# Nanobody contacts on a DUF370 domain: the lone aspartate and the loop beside it

An aspartate stood out at this site: it sat on a target helix among lysines, an acidic spot on a largely basic surface. Beside it ran a loop rich in asparagine, with a leucine and a valine exposed, and beyond that a strand edge carrying another lysine. The target was a DUF370 domain-containing protein from Tissierellia, and the binder was a nanobody (VHH). Structures and outcomes alike were computed, not measured: each verdict reflects how a structure prediction model rated the variant's interface.

Target: MLIHIGDNISIEEKDIIVILNKKTVDESKINSAYIDYLIKNNYLVNNVDEINTYIISKTRNTKSKNKNKKKDLIKLYVSNISSNSLLKRSKGLDRREKYGQ

Starting nanobody: QVQLQESGGGLVQAGGSLRLSCAVSGSGSKSRNVGWYRQAPGKQREFVASINKDDPYYYRDSVKGRFTISRDNAKNTVYLQMNSLKPEDTAVYYCNAVKSKNGTRRRLRQYWGQGTQVTVSS

A model of the two together, with the target as the first chain:
């Protein structure tokens, strides 16, 4: 099942490790340090003008030229969509809206 | 300041190929996260592909297998090779760079080029 996070970016729900809203990250030393670590180490995929949500995913790195990187690949996405809206999508609550054409 | 300049757009028949270039200039630091977005008239902007350092990092599903993102670090240029083009690929293509001045989310900035038109005729 695909979750859309803006700019028509799709993430497979099974690949999502965690969804964190901006306020929670800003108010937590542990979460903010981890997000900053991901940015500093070049795990960020995209950017938006106003970040409301951080999405951390893990996918298998089978397409890398470096075969030592066949382990899981951590990715950080950012979205201007609220974490509550994204959490509803990750739980499949929006499934009927996808098929209700 | 980081500056981005796209080139390589044009008119091409369906099934054809184009290579877009995004030249990155400005400050002395190389932006490691560069991506391509596109926007067709009357449609929302969409993320197409991104590269992190030298590794492709994202492709939207509709372009996988047809588009390839790559980088030439000596020229500070990111390329989008577009093969098997379809009329629905018609859009203005923008490159985008993301940079944090101090490696934190609070100094995270993004930079956009002015765009290059790609038109795919049927």
């Amino acid at each position: 099942m695909l979750i859309h996070i803006g700019d028509n970016i799709s993430i497979e729900e099974k690949d999502i490790i965690v969804i964190l809203n901006k306020k929670t990250v800003d108010e937590s030393k542990i979460n903010s340090a981890y997000i900053d670590y991901l940015i500093k180490n070049n795990y960020l995929v995209n950017n938006v003008d106003e970040i409301n949500t951080y999405i951390i995913s893990k996918t298998r790195n089978t397409k890398s030229k470096n075969k030592n990187k066949k382990k899981d690949l951590i990715k950080l996405y950012v979205s201007n969509i609220s974490s509550n809206s994204l959490l509803k999508r990750s739980k499949g609550l929006d499934r009927r809206e996808k098929y209700g054409q | 300041q980081v500056q981005l300049q796209e080139s390589g757009g044009g008119l091409v028949q369906a099934g054809g190929s184009l290579r877009l270039s995004c030249a990155v200039s400005g400050s002395g630091s190389k932006s490691r996260n560069v991506g391509w977005y596109r926007q067709a008239p009357g449609k929302q902007r969409e993320f197409v592909a991104s590269i992190n350092k030298d590794d492709p990092y994202y492709y939207r599903d509709s372009v996988k297998g047809r588009f390839t993102i790559s980088r030439d670090n000596a020229k500070n240029t990111v390329y989008l090779q577009m093969n098997s083009l379809k009329p629905e690929d018609t859009a203005v293509y923008y490159c985008n760079a993301v940079k944090s001045k101090n490696g934190t989310r609070r100094r995270l900035r993004q930079y956009w080029g002015q765009g290059t038109q790609v038109t795919v005729s049927s």

Numbering is sequential along each chain, not a standard antibody scheme. The aspartate is Asp36, the loop runs from Asn42 to Asn47, and the strand lysine is Lys75. In the starting model, binder Arg105 (CDR3) formed salt bridges with Asp26 and Asp36, while CDR1 and CDR2 covered the loop and strand. This design was the first baseline.

## CDR2 along the Lys75 strand

Round 1 tried Y57W in CDR2. The calculation was neutral on it, and the baseline stayed. Tyr57's side chain had hydrogen-bonded to the backbone of target Tyr43 and Ile74, and had lain against Tyr43, Val45, Leu73 and Lys75. Trp57 kept the Tyr43 bond and most of the contacts but lost Ile74 and Leu73, while neighboring Tyr58 reached target Tyr77. Probably one large aromatic able to hydrogen bond stood in adequately for another.

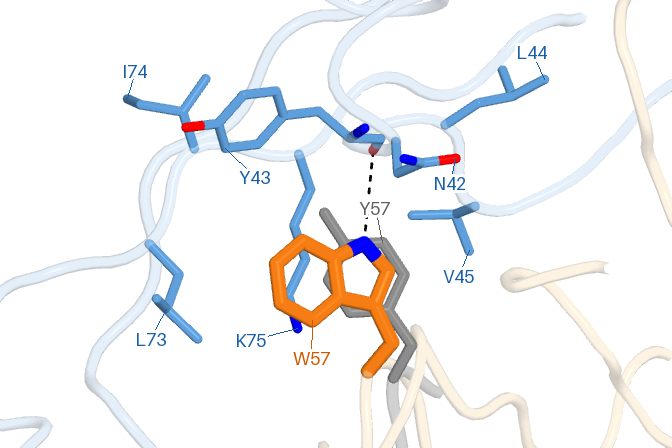
Close-up of Y57W, old side chain gray and new one orange, with target residues including Tyr43, Val45 and Lys75 in blue. Each close-up shows one of several predicted models, with close polar atoms joined by dashes; some don't hold up in repeat predictions, and the text doesn't count them.

Round 2 took the adjacent residue, with P56I. It was strongly disfavored by the calculation, so the baseline was unchanged. Pro56 had made no lasting contact with the target, and the model gave no reliable placement for Ile56. The contacts therefore don't explain the result.

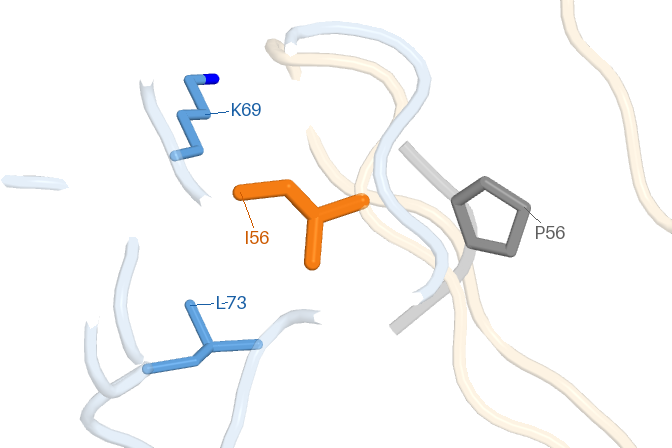
Close-up of P56I, the variant laid onto the earlier design's pose, with target Lys69 and Leu73.

## CDR1 over Leu44

In round 3 the edit was N33F, in CDR1. The calculation disfavored it, and the starting design remained the baseline. Asn33's side chain had hydrogen-bonded to the backbone of target Leu44. Phe33 could not be placed with confidence, but its side chain cannot hydrogen bond, which may be why the swap was costly.

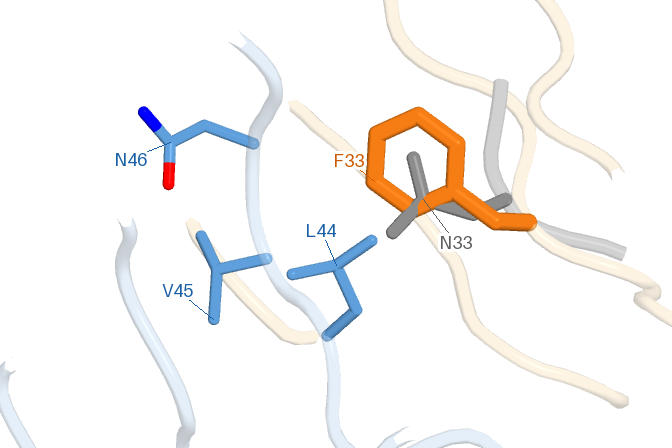
Close-up of N33F, with target Leu44, Val45 and Asn46.

Round 4 paired N33D with G103T, a CDR3 edit. Together they were strongly disfavored by the calculation, leaving the baseline in place. Asn33 was again the residue bonded to Leu44's backbone; Gly103 had only skimmed Asp36, Ile39 and Lys40. Neither new residue had a dependable position. Asp33 would put a charge where a neutral amide had been, a possible drawback, but the pair was never separated.

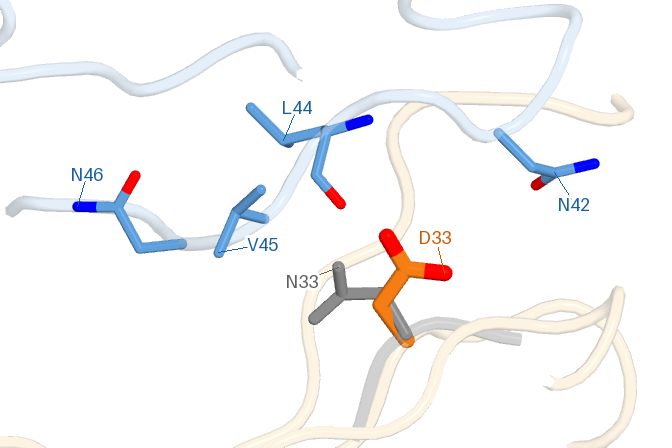
Close-up of N33D, the variant laid onto the earlier design's pose, with target Asn42, Leu44, Val45 and Asn46.

Round 5 combined four edits, D55E/Y57F/Y58R/T104A. The set was disfavored by the calculation and the baseline held. Asp55 had no steady target contact, Tyr57 had the bonds described in round 1, Tyr58 lay against Ile9 and Val45, and Thr104 touched Asp36. No replacement was modelled reliably. Phe57 lacks the hydroxyl needed for Tyr57's side-chain hydrogen bonds, a plausible part of the loss, though no single edit can be blamed.

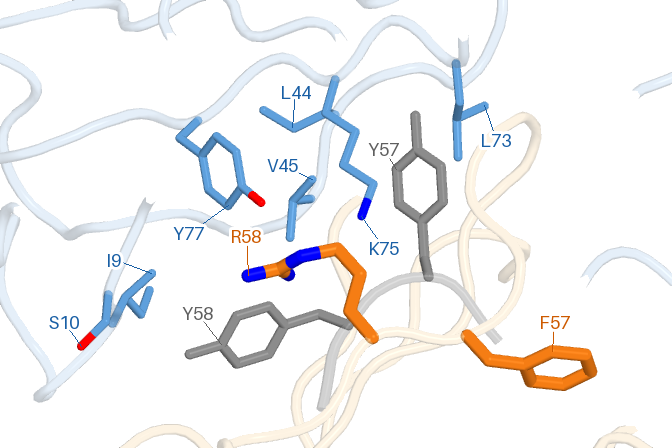
Close-up of Y57F and Y58R, the variant laid onto the earlier design's pose, with target residues including Ile9, Val45, Leu73 and Lys75.

## CDR3 on the Asp36 helix

Round 6 also carried four edits: Y58F/S100Y/L108F/Q110N. This combination was favored by the calculation and became the new baseline. Ser100 had only grazed Ile39; Tyr100 hydrogen-bonded to Asp36 and lay against Asp36, Ile39 and Lys40. Phe108 kept Leu108's contacts with Ile39, Leu44 and Asn47 and added Ile51. Asn110 hydrogen-bonded to Asn47, whereas Gln110 had touched Asn47 and bonded to Asp49. Phe58 kept Val45 but not Ile9.

The whole pose also shifted. Binder Tyr37 reached Asn47, and Ser50's side chain bonded to Val45's backbone, while Tyr57 lost its bond to Tyr43's backbone. The larger aromatic surface in CDR3 may have helped, but the round doesn't say which edit mattered.

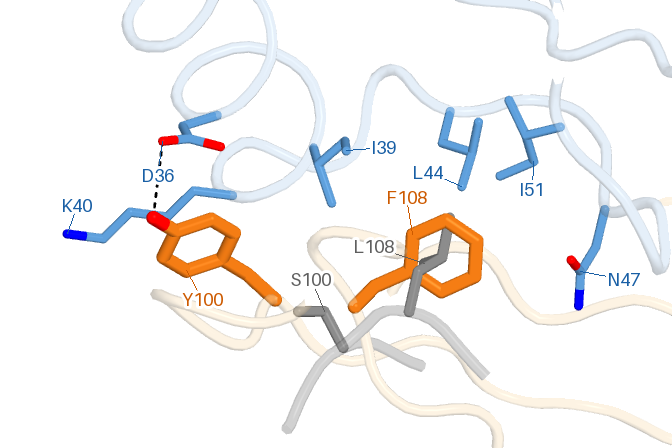
Close-up of L108F and S100Y, with target Asp36, Ile39, Lys40, Leu44, Asn47 and Ile51.

Round 7 joined N52T in CDR2 to N102K in CDR3. The pair was favored by the calculation, and the baseline moved to it. Asn52 had been in slight contact with Asn42, Tyr43 and Leu44; Thr52 settled against Val45. Asn102 had brushed Asp36, and Lys102 had no steady contact at all. Nearby, binder Lys53 gained a backbone-to-backbone hydrogen bond with Asn42 and contacts with Asn42 and Tyr43. Thr52's methyl group suits Val45, a modest reason at best, and the two edits were not tested apart.

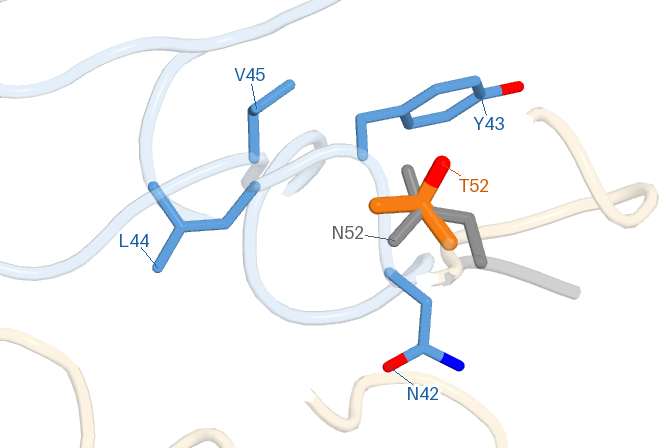
Close-up of N52T, with target Asn42, Tyr43, Leu44 and Val45.

Round 8 returned to position 100 with Y100R alone. The calculation disfavored it, and the round 7 design stayed as the baseline. Tyr100 had lain against Asp36, Ile39 and Lys40. Arg100 kept Asp36 and Lys40 but lost Ile39, and its positive charge sat close to that of Lys40. This repulsion, together with the lost aromatic contact, probably outweighed any attraction to Asp36.

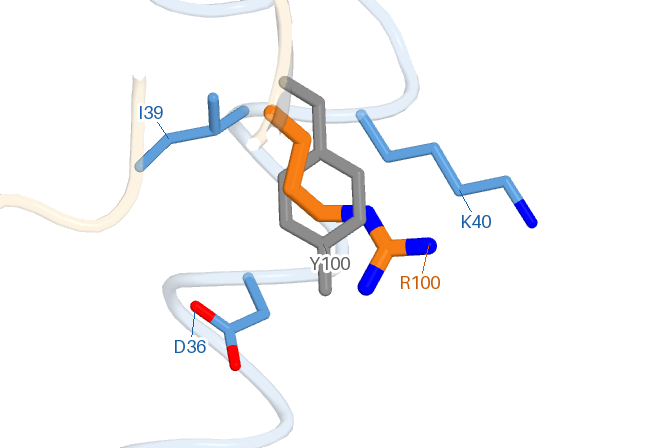
Close-up of Y100R, with target Asp36, Ile39 and Lys40.

## CDR2 between Val45 and Lys75

Round 9 tested S50T. It made no real difference in the calculation, so the baseline was kept. Ser50's side chain had hydrogen-bonded to the backbone of Val45. Thr50 kept that bond and touched Val45 as well, while binder Val98 lost its contact with Leu44. Both side chains carry a hydroxyl, which would explain why the swap was tolerated.

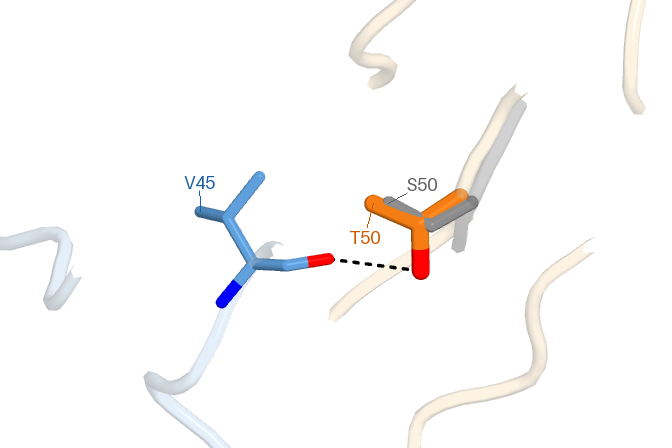
Close-up of S50T, with target Val45.

Round 10 tried P56I again, now on a baseline changed at six positions. This time the edit was favored by the calculation, and it was carried forward. Pro56 had barely reached Lys75; Ile56 lay against Asn61, Leu73 and Lys75. Next to it, binder Asp54 formed a salt bridge with Lys75, and Lys53's side chain bonded to the backbone of Asn41, giving up its backbone bond to Asn42. The larger hydrophobic side chain probably covered Leu73 better. Why the same edit failed in round 2 is not clear from the contacts, only that the surroundings had changed.

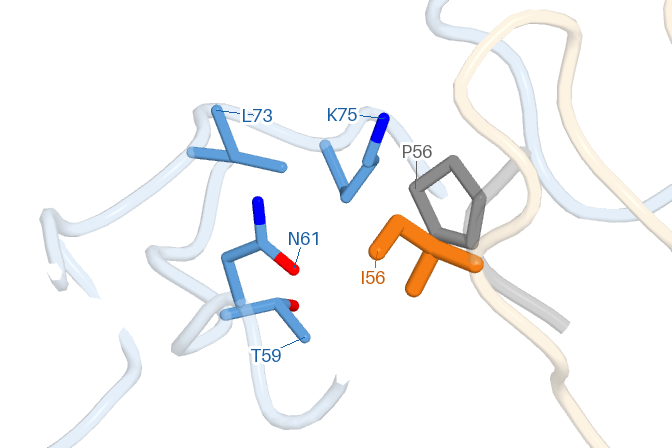
Close-up of P56I, with target Thr59, Asn61, Leu73 and Lys75.

## The Asn42–Asn47 loop and its neighbors

Round 11 tested N33L. It was strongly disfavored by the calculation and the baseline stood. By now Asn33's side chain bonded to the backbone of both Asn42 and Leu44. Leu33 instead lay against Leu44, Val45 and Asn46. Binder Arg32 picked up bonds to Asn42 and to Lys40's backbone, but Phe47 lost its backbone bond to Asp7 and Lys53 its bond to Asn41. Leucine cannot hydrogen bond through its side chain, and its new hydrophobic contacts apparently did not make up for that.

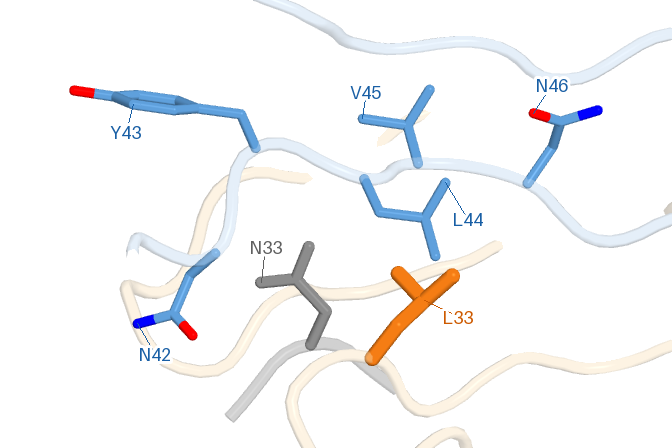
Close-up of N33L, with target Asn42, Tyr43, Leu44, Val45 and Asn46.

Round 12 spread four edits over CDR2 and CDR3: D55Q/I56W/R105Y/R106H. The calculation rated the set level with the baseline, which was retained. Gln55 lost Asp55's salt bridge with Lys63, and Trp56 kept only Leu73 of Ile56's contacts. Asp54's salt bridge with Lys75 also disappeared. On the other side, Tyr105 kept its backbone bond to Lys22 and added a side-chain bond to Ile51's backbone, while His106 kept Arg106's bond to Asp49's backbone, lost those to Asn47 and Val48, and touched Ile51. Gains and losses may have canceled out; the individual effects are unknown.

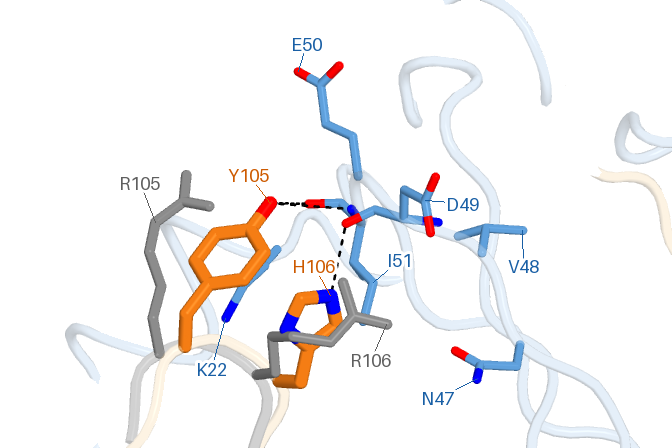
Close-up of R106H and R105Y, with target residues including Lys22, Asn47, Asp49 and Ile51.

In round 13 the edits were V98L/R106L, both in CDR3. They were strongly disfavored by the calculation, and the baseline did not change. Val98 had been in light contact with Asn42, Leu44 and Asn47; Leu98 pressed more firmly on Leu44 and Asn47. Leu106 touched Ile51 but gave up Arg106's hydrogen bonds to Asn47 and to the backbone of Val48 and Asp49. Losing those polar contacts may have hurt, though this round alone could not divide the blame.

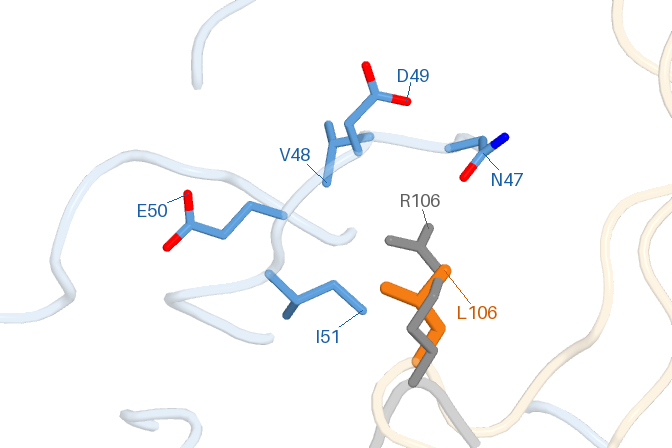
Close-up of R106L, with target Asn47, Val48, Asp49, Glu50 and Ile51.

Round 14 isolated V98L. On its own it was still strongly disfavored by the calculation, so the baseline remained. Leu98 made a fuller contact with Leu44, yet Phe47 lost Asn46, Lys53 lost its bond to Asn41, and Asp54 lost its salt bridge with Lys75. The extra bulk may have disturbed these neighbors. V98L was thus enough to spoil the prediction, leaving the part played by R106L open.

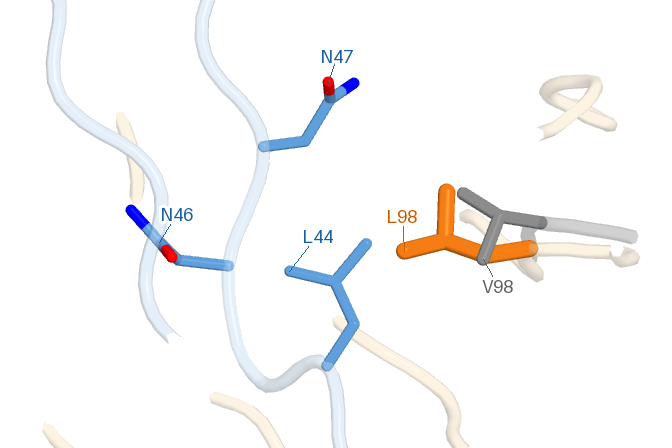
Close-up of V98L, with target Leu44, Asn46 and Asn47.

Round 15 brought together N33F/T52S/D54A/F58N. The group was strongly disfavored by the calculation, and the baseline was untouched. Phe33 lay against Leu44, Asn46 and Asn47 but lost Asn33's hydrogen bonds. Ser52 gained a bond to Asn42's backbone. Ala54 could not form Asp54's salt bridge with Lys75, and Asn58 only grazed Val45, Lys75 and Tyr77, where Phe58 had lain firmly. Lost polar and aromatic contacts are a reasonable explanation, but the shares are unknown.

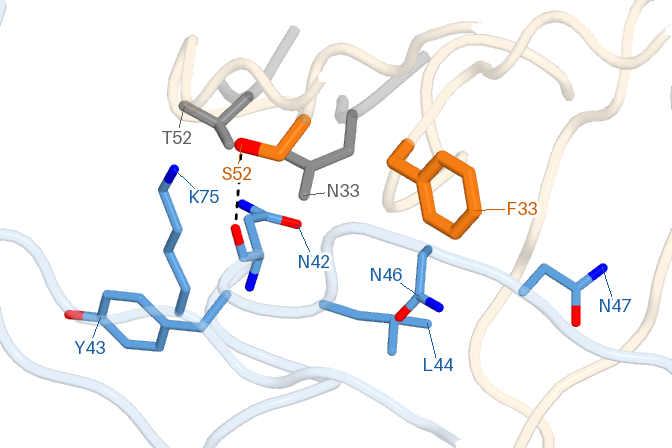
Close-up of N33F and T52S, with target residues including Asn42, Leu44, Asn46, Asn47 and Lys75.

Round 16 tested N33F by itself on the current baseline. It too was strongly disfavored by the calculation, and the baseline was kept. The model gave Phe33 no trustworthy position, so only the loss side is visible: Asn33's hydrogen bonds to the backbone of Asn42 and Leu44, which phenylalanine's side chain cannot replace.

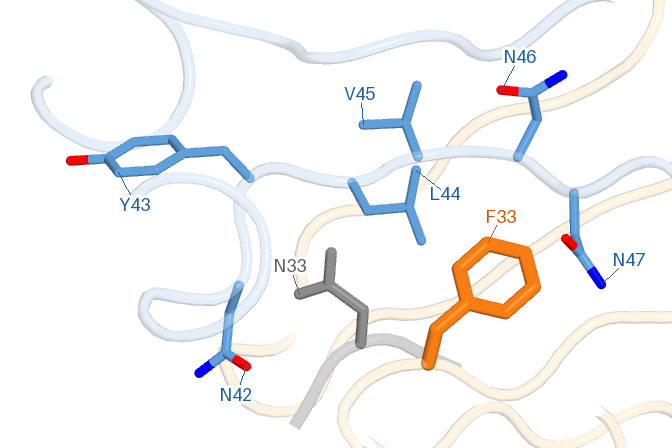
Close-up of N33F, with target residues including Asn42, Leu44, Asn46 and Asn47.

Round 17 changed four positions, R32K/S50A/D55K/V98T. The combination was strongly disfavored by the calculation, and the baseline stayed as it was. Arg32 and Val98 had made only light contacts, Ser50 had bonded to Val45's backbone, and Asp55 had formed a salt bridge with Lys63. None of the replacements was placed reliably. Lys55 would set a positive charge where a negative one had faced Lys63, a likely but unproven contributor.

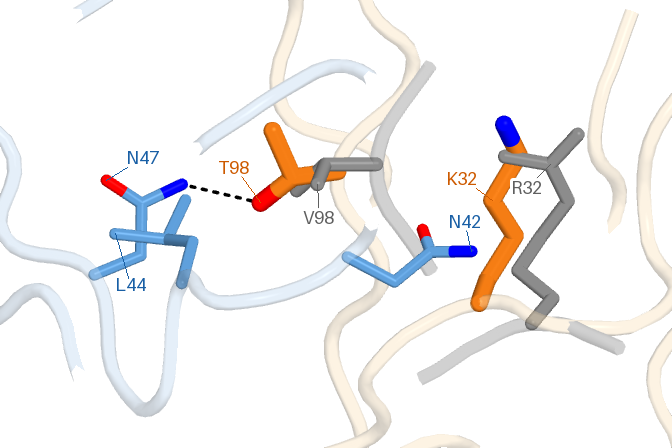
Close-up of V98T and R32K, with target Asn42, Leu44 and Asn47.

## The final interface

The round 10 design was the overall best, and was strongly favored by the calculation over the start. It carried N52T/P56I/Y58F/S100Y/N102K/L108F/Q110N.

Final nanobody: QVQLQESGGGLVQAGGSLRLSCAVSGSGSKSRNVGWYRQAPGKQREFVASITKDDIYFYRDSVKGRFTISRDNAKNTVYLQMNSLKPEDTAVYYCNAVKYKKGTRRRFRNYWGQGTQVTVSS

In its confidently predicted interface, Tyr100 hydrogen-bonded to Asp36, and Arg107, unchanged from the start, formed salt bridges with Asp26 and Asp36. Phe108 covered Ile39, Leu44, Asn47 and Ile51. Framework residues Arg60, Asp61 and Ser62 held Asn8.

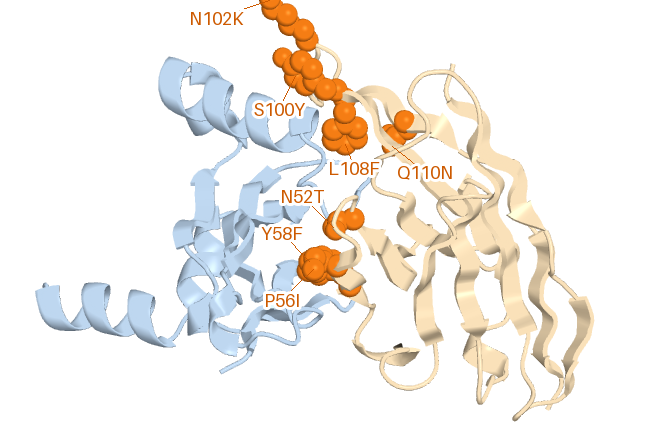
The whole final complex, target pale blue and binder pale orange, with the side chains that differ from the start as orange spheres.

## What this target wants from a binder

The predictions favor asparagine at binder position 33, where its side chain can bond to the loop's backbone. Phenylalanine and leucine each failed there alone, even when leucine touched Leu44; aspartate failed only in company. Valine is favored at 98, since leucine alone was costly.

Against the Asp36 helix, the predictions favor tyrosine at 100 over arginine, whose charge met Lys40. Phenylalanine at 108 fits the hydrophobic patch around Ile39 and Leu44, but it was tested only in a group, as were Phe58, Thr52, Lys102 and Asn110.

Along the strand, isoleucine at 56 is favored in the later background, not in the starting one. A large aromatic able to hydrogen bond suits 57, and a small hydroxyl side chain suits 50. Acidic residues at 54 and 55 match Lys75 and Lys63, though the set that lost both salt bridges came out level, so neither looks indispensable.

What to avoid, on these predictions, is giving up hydrogen bonds to the loop's backbone for greasy contact, adding bulk at 98, and placing positive charge beside the target's lysines.